Editing a minibinder against a Marinilabilia redox-active protein

The target was a redox-active protein from Marinilabilia, possibly a single domain of it.

Target sequence: MVPNVPVKKEFENASGYYHHPDYRYNCAQAMVCHFGGSEADISEMKPMGSGRAPKGYCGALHGALVLLDKHPLSQNACIKAFSEETGSPFCRQIRKQGTISCRRCIEIADKTLSSFLQQNL

Starting minibinder, 85 residues: NNSSSSSFLSESDRKLVAALVIAASKKGGRKEFEELLKEVRERMKNGKRGLYAANRILSYVPVESEPLKELMNSLKKELKERLKQ

Co-folded model of the target and the binder:
């Protein structure tokens, strides 16, 4: 019998996991954790922070896209919706604008992904 | 190992998806499919993360027969209602 693994704390949105002292998650990890990813899924997101996600995407957006892997039309709509609110899907561009925090990007990605998950139900 | 098969499911969840898909494709597999959906309901007891995990499992299971669609839609309606809370 493995020891009891602590139950993840619950938050209103994925940003609660971001740099939380118990988890120390980046933005992609926070998204995948909040939306039910396994420990392996969360670990796979470790290198996706700080603009290192594929295509240079915001890590939070990347997390949302991997969670929509079976829904490519929703992926495209998610990129568009996220970009309209943040100004860009790219981490470097968002940081250059300097008007939106990483935490706020996670909140936007959470809202955007949540709406597509509801729509696909 | 095929690295292009990025896993967003635990090994247990992948096995459950595979079992659901097989049961859904079997002639006369409805009873087995319904029993396996109880495993999905168990994930739903694990808070919001569990609800999202259950939704993700179901997203990998194509269903074409009307009786199985009804079982799936009932569970999806429950998920939708609980995720609004």
């Amino acid at each position: 019998m493995v020891p009891n693994v602590p139950v993840k704390k619950e938050f209103e949105n994925a940003s609660g996991y971001y740099h939380h002292p118990d988890y120390r998650y980046n933005c992609a990890q926070a998204m995948v954790c909040h939306f039910g990813g396994s420990e392996a899924d969360i670990s796979e997101m470790k290198p996706m922070g700080s603009g290192r996600a594929p295509k240079g995407y915001c890590g939070a957006l990347h997390g949302a896209l991997v969670l929509l892997d079976k829904h490519p039309l929703s992926q495209n709509a998610c990129i568009k919706a996220f970009s309209e609110e943040t100004g860009s899907p790219f981490c470097r561009q968002i940081r250059k604008q300097g008007t939106i925090s990483c935490r706020r990007c996670i909140e936007i990605a959470d809202k955007t992904l949540s709406s597509f998950l509801q729509q696909n139900l | 190992n095929n690295s292009s098969s990025s896993s967003f499911l635990s090994e247990s969840d992948r096995k459950l998806v595979a079992a659901l898909v097989i049961a859904a494709s079997k002639k006369g597999g409805r009873k087995e499919f319904e029993e396996l959906l109880k495993e999905v309901r168990e994930r739903m007891k694990n808070g919001k993360r569990g609800l999202y995990a259950a939704n993700r499992i179901l997203s990998y299971v194509p269903v074409e027969s009307e009786p199985l669609k009804e079982l799936m839609n009932s569970l999806k309606k429950e998920l939708k209602e609980r995720l609004k809370q």

The site was largely helical, offering the target's His34, Phe35, Val66, Leu117 and Leu121 for packing, while its loops supplied charged Glu10, Asp69 and Lys70. The binder met this surface with an N-terminal loop and its third and fourth helices. All structures and binding effects described here were computed, and experiments would be needed to confirm them. Each mutant was made from the baseline, the best binder design up to that point, and compared with it.

The first mutant, p.Lys80His + p.Leu83Ile, altered helix 4, where Lys80 rested on target Leu121 and Leu83 grazed target Gln118 and Leu121. It was expected to be a weaker binder. No reliable binding arrangement emerged, so there were no new contacts to explain the loss.

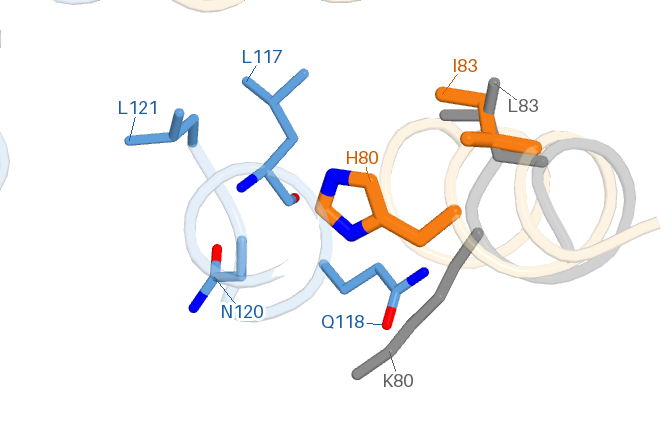
Edits p.Lys80His + p.Leu83Ile near target Gln118 and Leu121, with old side chains gray, new ones orange and target residues blue. Throughout, dashed lines are the polar contacts of just the one model drawn; the discussion ignores those that don't recur across predictions.

In helix 3, p.Arg49Gln replaced an arginine that lay against target Lys8, Cys33 and His34 and hydrogen-bonded to the target backbone at Cys33 and Gly37. A much weaker binder was expected, and the complex could not be modelled with confidence. Glutamine, shorter and neutral, probably could not reproduce arginine's reach toward backbone carbonyls.

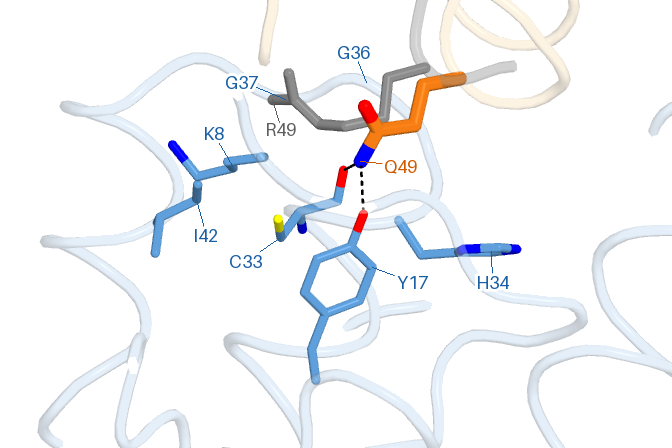
The p.Arg49Gln edit beside target Lys8, Cys33, His34 and Gly37.

Next came p.Ser6Phe + p.Ala53Leu. The binder's loop residue Ser6 had no lasting contact, and its Ala53, in helix 3, brushed target Phe35 and Gly36. This mutant was expected to be a stronger binder and became the baseline. Phe6 only skimmed target Asp69, while Leu53 kept the same faint contacts. Leucine may have sat better beside the nonpolar target Phe35, but the contacts did not explain the gain or single out either edit.

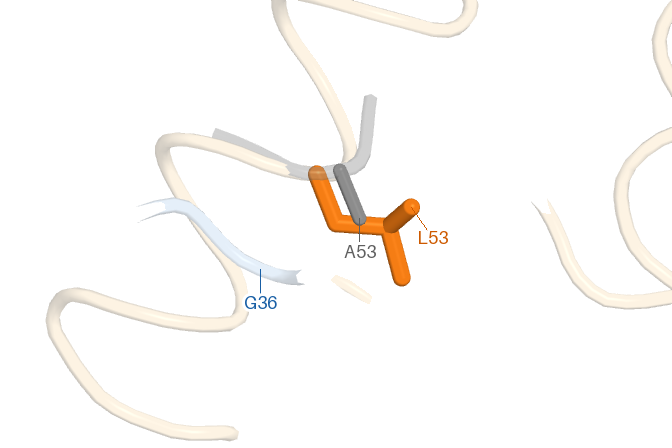
The p.Ala53Leu edit next to target Gly36.

The mutant p.Phe8Ser + p.Lys76Arg changed a loop phenylalanine nestled against target Asp41, Met45 and Val66, and a helix 4 lysine lying on target Leu121. The expectation was a weaker binder. The binder shifted, with Ser8 making a backbone hydrogen bond to target Ser38 and Arg76 scarcely reaching target Leu121. Taking the ring off a hydrophobic patch was a plausible cause, although the two edits were not separated.

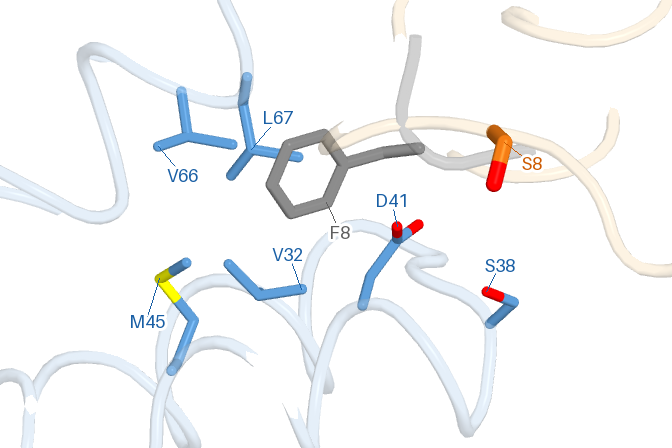
The p.Phe8Ser edit among target Ser38, Asp41, Met45 and Val66.

With p.Lys48His, helix 3 exchanged a lysine that hydrogen-bonded through its backbone to target Glu10 and also bonded to the backbone of target Glu12. This was expected to give a weaker binder. His48 added packing and a hydrogen bond at target Glu10 but gave up the Glu12 bond, and binder Tyr52 came away from target His34. The local gains apparently did not repay those losses.

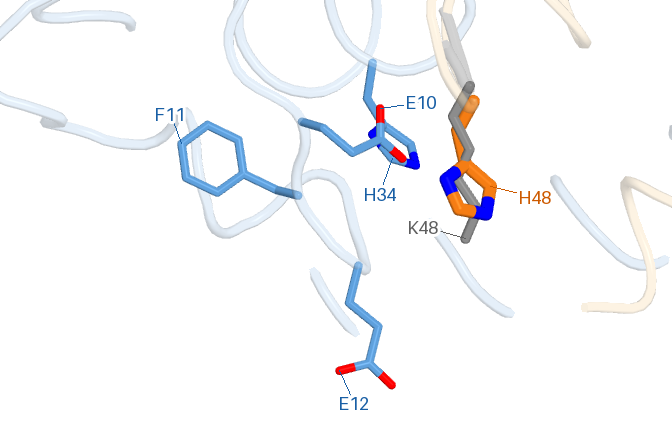
The p.Lys48His edit with target Glu10, Phe11, Glu12 and His34.

Further along helix 3, p.Ser59Asp changed a serine with no steady partner on the target. A stronger binder was expected, and the edit was carried forward. Asp59 settled against target Lys70 and His71 and hydrogen-bonded to the histidine, while binder Lys80 gained a backbone hydrogen bond to target Gln118. A carboxylate likely suited this loop, which offered a hydrogen-bond donor beside a positive charge.

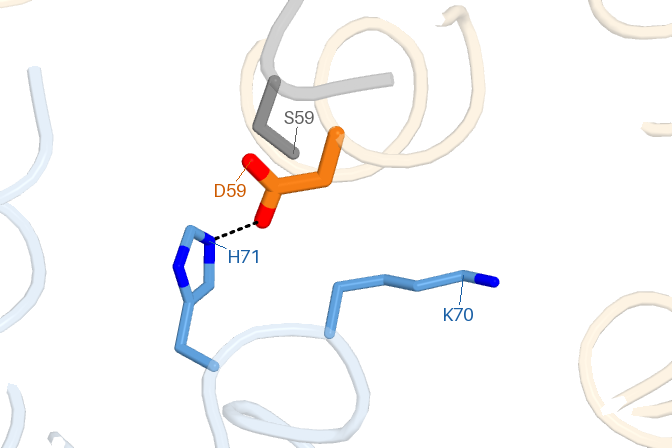
The p.Ser59Asp edit facing target Lys70 and His71.

The combination p.Lys26Ile + p.Glu39Arg + p.Asp59Ser + p.Lys80Leu followed. Binder Lys26 and Glu39 had no stable target contacts, Asp59 engaged target Lys70 and His71, and Lys80 hydrogen-bonded to target Gln118 while leaning on Leu121. The mutant was expected to be a weaker binder. Ile26 and Arg39 remained unengaged, Ser59 lost hold of the target, and Leu80 kept only packing against target Gln118. The missing hydrogen bonds may have mattered, though no single edit could be blamed.

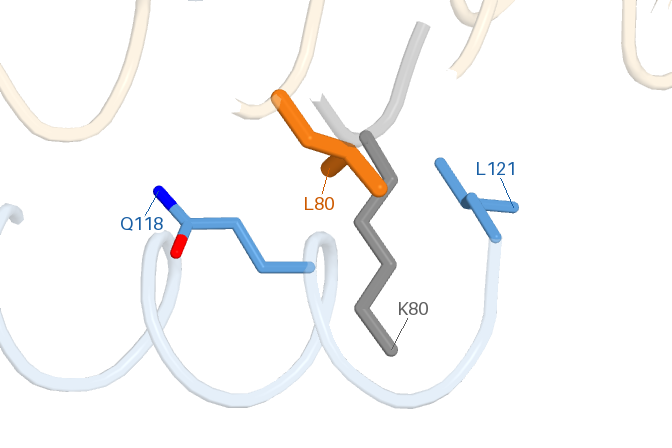
The p.Lys80Leu edit beside target Gln118 and Leu121.

In p.Leu9Pro + p.Tyr52Glu, the loop leucine had lightly touched target Ser38 and Asp41, whereas the helix 3 tyrosine had covered target His34, Phe35 and Leu117. Together the edits were expected to make a far weaker binder, for which no dependable placement was found. Glutamate probably fitted poorly on that largely nonpolar surface, and proline may also have constrained the loop.

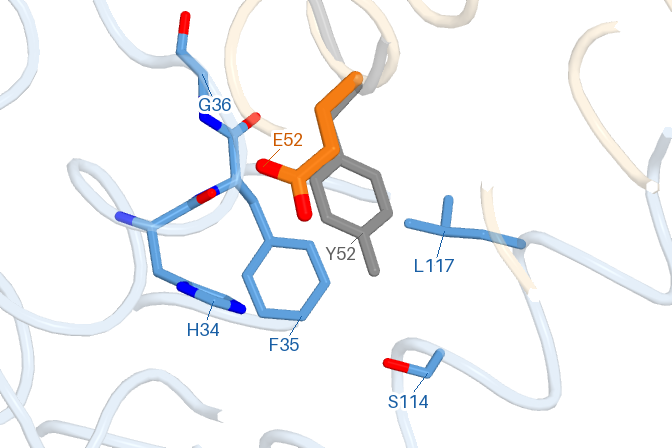
The p.Tyr52Glu edit, overlaid on the earlier design's pose, near target His34, Phe35 and Leu117.

Another mutant combined p.Ser7Ala + p.Asn55Ala + p.Asp59Ser + p.Leu68Lys. In the binder's loop, Ser7 had grazed target Asp41. In helix 3, Asn55 had met target Leu121 and Asp59 target Lys70 and His71, while Leu68 in helix 4 had no regular contact. The result was expected to be a stronger binder, and all four edits entered the baseline. Ala7 lay against target Asp69 and made a backbone hydrogen bond to it, Ala55 stayed on target Leu121, and Lys68 remained unengaged. Binder Tyr52 gained a hydrogen bond to target Ser114. This time Ser59 kept the bond to target His71, suggesting that the interaction mattered more than the charge. Alanine may also have suited helix 3 and the opposing leucine, but the credit could not be divided.

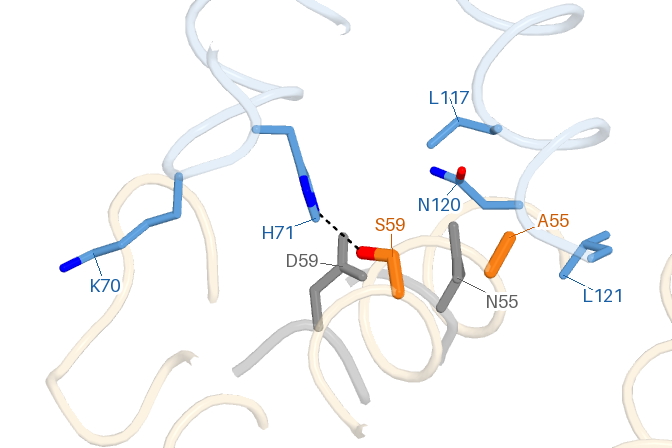
Edits p.Asn55Ala + p.Asp59Ser with target Lys70, His71 and Leu121.

Near the end of helix 4, p.Leu83His replaced a leucine resting on target Gln118. It was expected to yield a weaker binder. His83 only brushed target Glu12, and binder Leu79 and Lys80 both left target Leu121. The helix seemed to have been unseated, at a cost that a new salt bridge from binder Arg82 to target Glu10 did not offset.

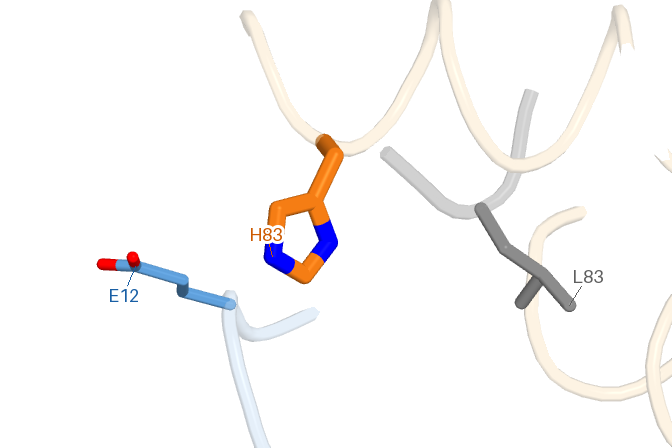
The p.Leu83His edit near target Glu12, with the old binder overlaid on the new pose.

The edits p.Ser5Asn + p.Ala7Thr + p.Tyr52Thr + p.Tyr60Phe spanned the loop and helix 3. Ser5 had skimmed target Lys70, Ala7 had bonded to target Asp69, and Tyr52 had engaged target His34, Phe35 and Ser114. Tyr60 had lain on target Lys70 and His71 and hydrogen-bonded to the Asp69 backbone. A much weaker binder was expected, and its position on the target was uncertain. Losing the ring at 52 and the hydroxyl at 60 offered a likely, though unisolated, explanation.

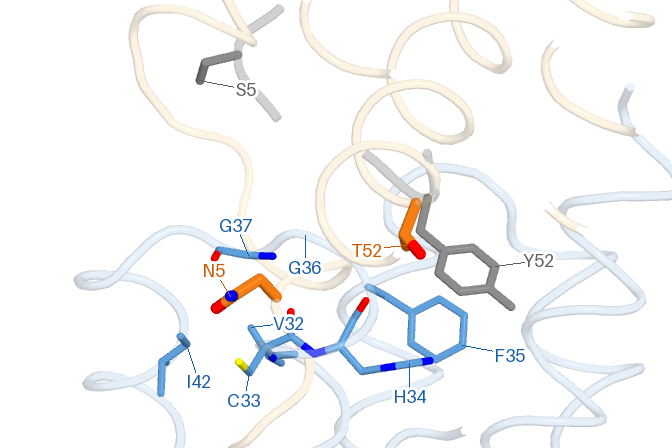
Edits p.Ser5Asn + p.Tyr52Thr, overlaid on the earlier design's pose, with target Cys33, His34 and Phe35.

For p.Ser4Met + p.Glu42Trp, neither the loop serine nor the helix 2 glutamate had any persistent target contact. The mutant was expected to be a far weaker binder. Met4 reached target Asp69 and Trp42 found no partner, while binder Phe8, Arg49 and Leu83 each lost some packing. These modest changes did not account for so large a drop.

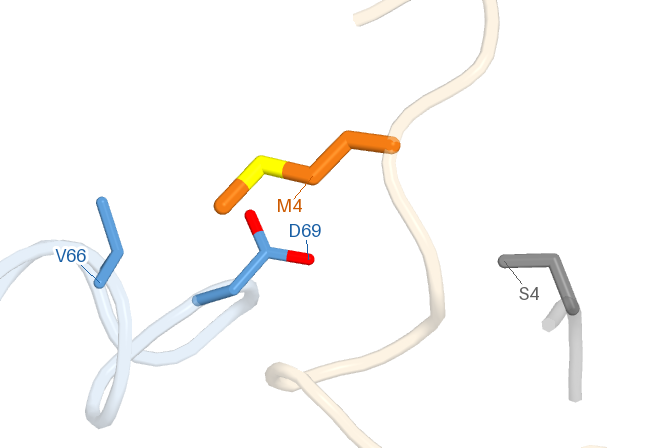
The p.Ser4Met edit near target Val66 and Asp69, with the old binder overlaid on the new pose.

The single edit p.Ala7Arg changed the loop alanine held against target Asp69. It was expected to leave binding about the same. Arg7 preserved the backbone hydrogen bond and formed a salt bridge with target Glu44, while binder Phe8 slipped off target Val32. The gain and loss may have cancelled, and exposed salt bridges often add little because water competes for both charges.

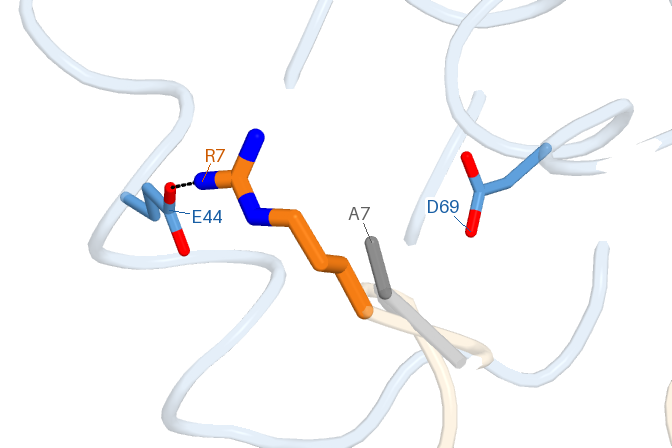
The p.Ala7Arg edit with target Glu44 and Asp69.

In p.Leu9Arg + p.Leu83Thr, the first leucine had just reached target Asp41 and the second had rested on target Gln118. Neither a stronger nor a weaker binder was expected, so the baseline again stood. Arg9 lay along target Ala40, Asp41 and Glu44, forming a salt bridge with the last, while Thr83 made only glancing contacts. Losses at binder Ala7 and Phe8 perhaps helped cancel the gains.

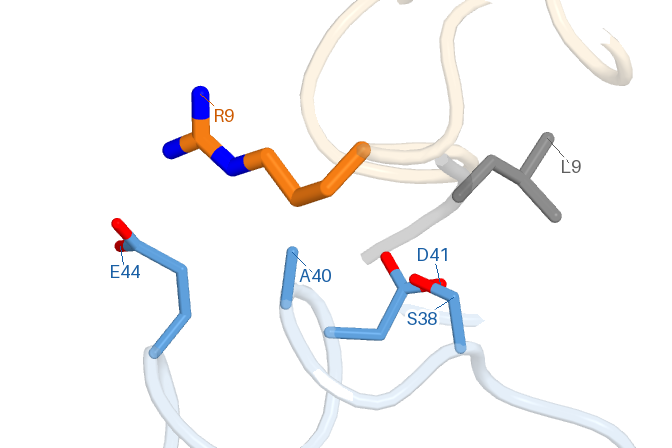
The p.Leu9Arg edit near target Ala40, Asp41 and Glu44, with the old binder overlaid on the new pose.

Then came p.Phe8Ser + p.Tyr60Lys + p.Lys80Val + p.Lys84Ser. Phe8 had covered the patch around target Val32, Met45 and Val66, and Tyr60 the target loop from Asp69 to His71. Lys80 had leaned on target Leu121, and Lys84 had grazed target Gln118. The set was expected to produce a weaker binder. Ser8 hydrogen-bonded to target Asp69 and Lys60 formed a salt bridge with it, but Val80 and Ser84 hardly met the target, and binder Ser59 lost its bond to target His71. Polar contacts seemed a poor substitute for aromatic packing.

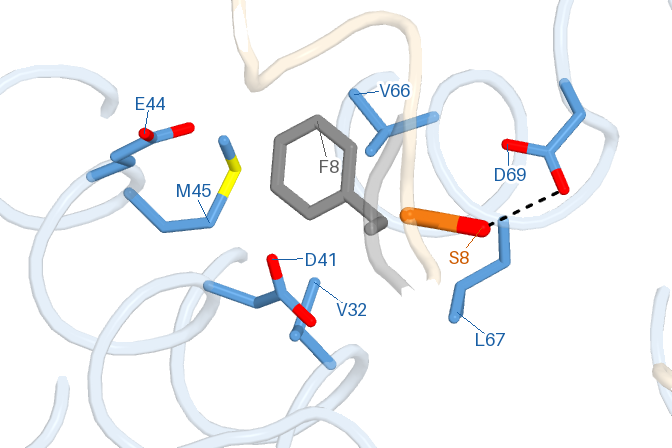
The p.Phe8Ser edit among target Val32, Met45, Val66 and Asp69.

The pair p.Tyr60Phe + p.Leu79Pro changed the tyrosine bonded to the backbone of target Asp69 and a helix 4 leucine seated on target Leu121. A much weaker binder was expected, with no trustworthy model of the complex. Phenylalanine lacks the hydroxyl and proline tends to break helices, so either edit could have contributed.

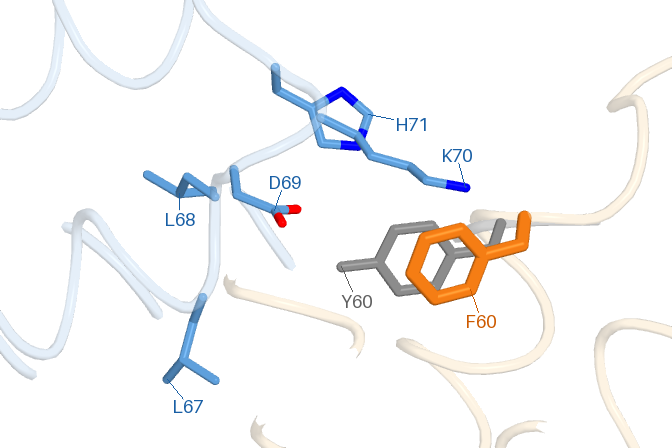
The p.Tyr60Phe edit beside target Asp69, Lys70 and His71.

The best design overall carried p.Ser6Phe + p.Ser7Ala + p.Ala53Leu + p.Asn55Ala + p.Leu68Lys, with position 59 back at serine. It was expected to be a much stronger binder than the starting design, and its interface was modelled with confidence.

Final sequence: NNSSSFAFLSESDRKLVAALVIAASKKGGRKEFEELLKEVRERMKNGKRGLYLAARILSYVPVESEPKKELMNSLKKELKERLKQ

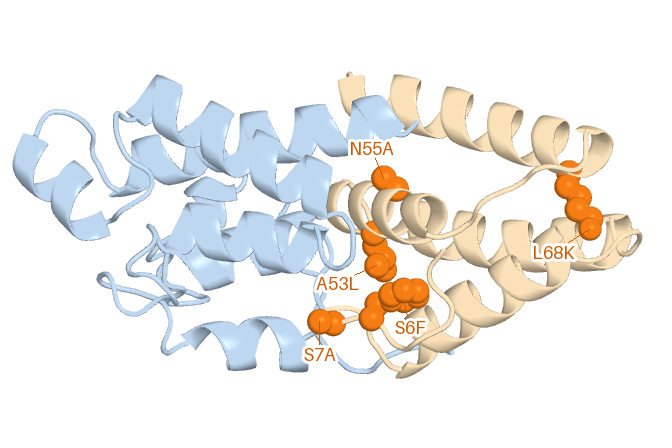
The final complex, with the target pale blue, the binder pale orange and side chains differing from the start as orange spheres.

The predictions favored a binder anchored by helix 3: Lys48 and Arg49 reaching the target backbone, Tyr52 covering target His34 and Phe35, and Tyr60 along the target's Asp69 to His71 loop. Binder position 59 could be aspartate or serine, apparently provided it hydrogen-bonded to target His71. The favored design also kept Phe8 on the hydrophobic patch, gathered Ala55, Leu79, Lys76 and Lys80 around target Leu121, and held Leu83 by target Gln118. The predictions argued against shortening Arg49, and against combinations that swapped interface rings for polar side chains or introduced proline. Extra salt bridges brought no expected net gain where existing packing was lost.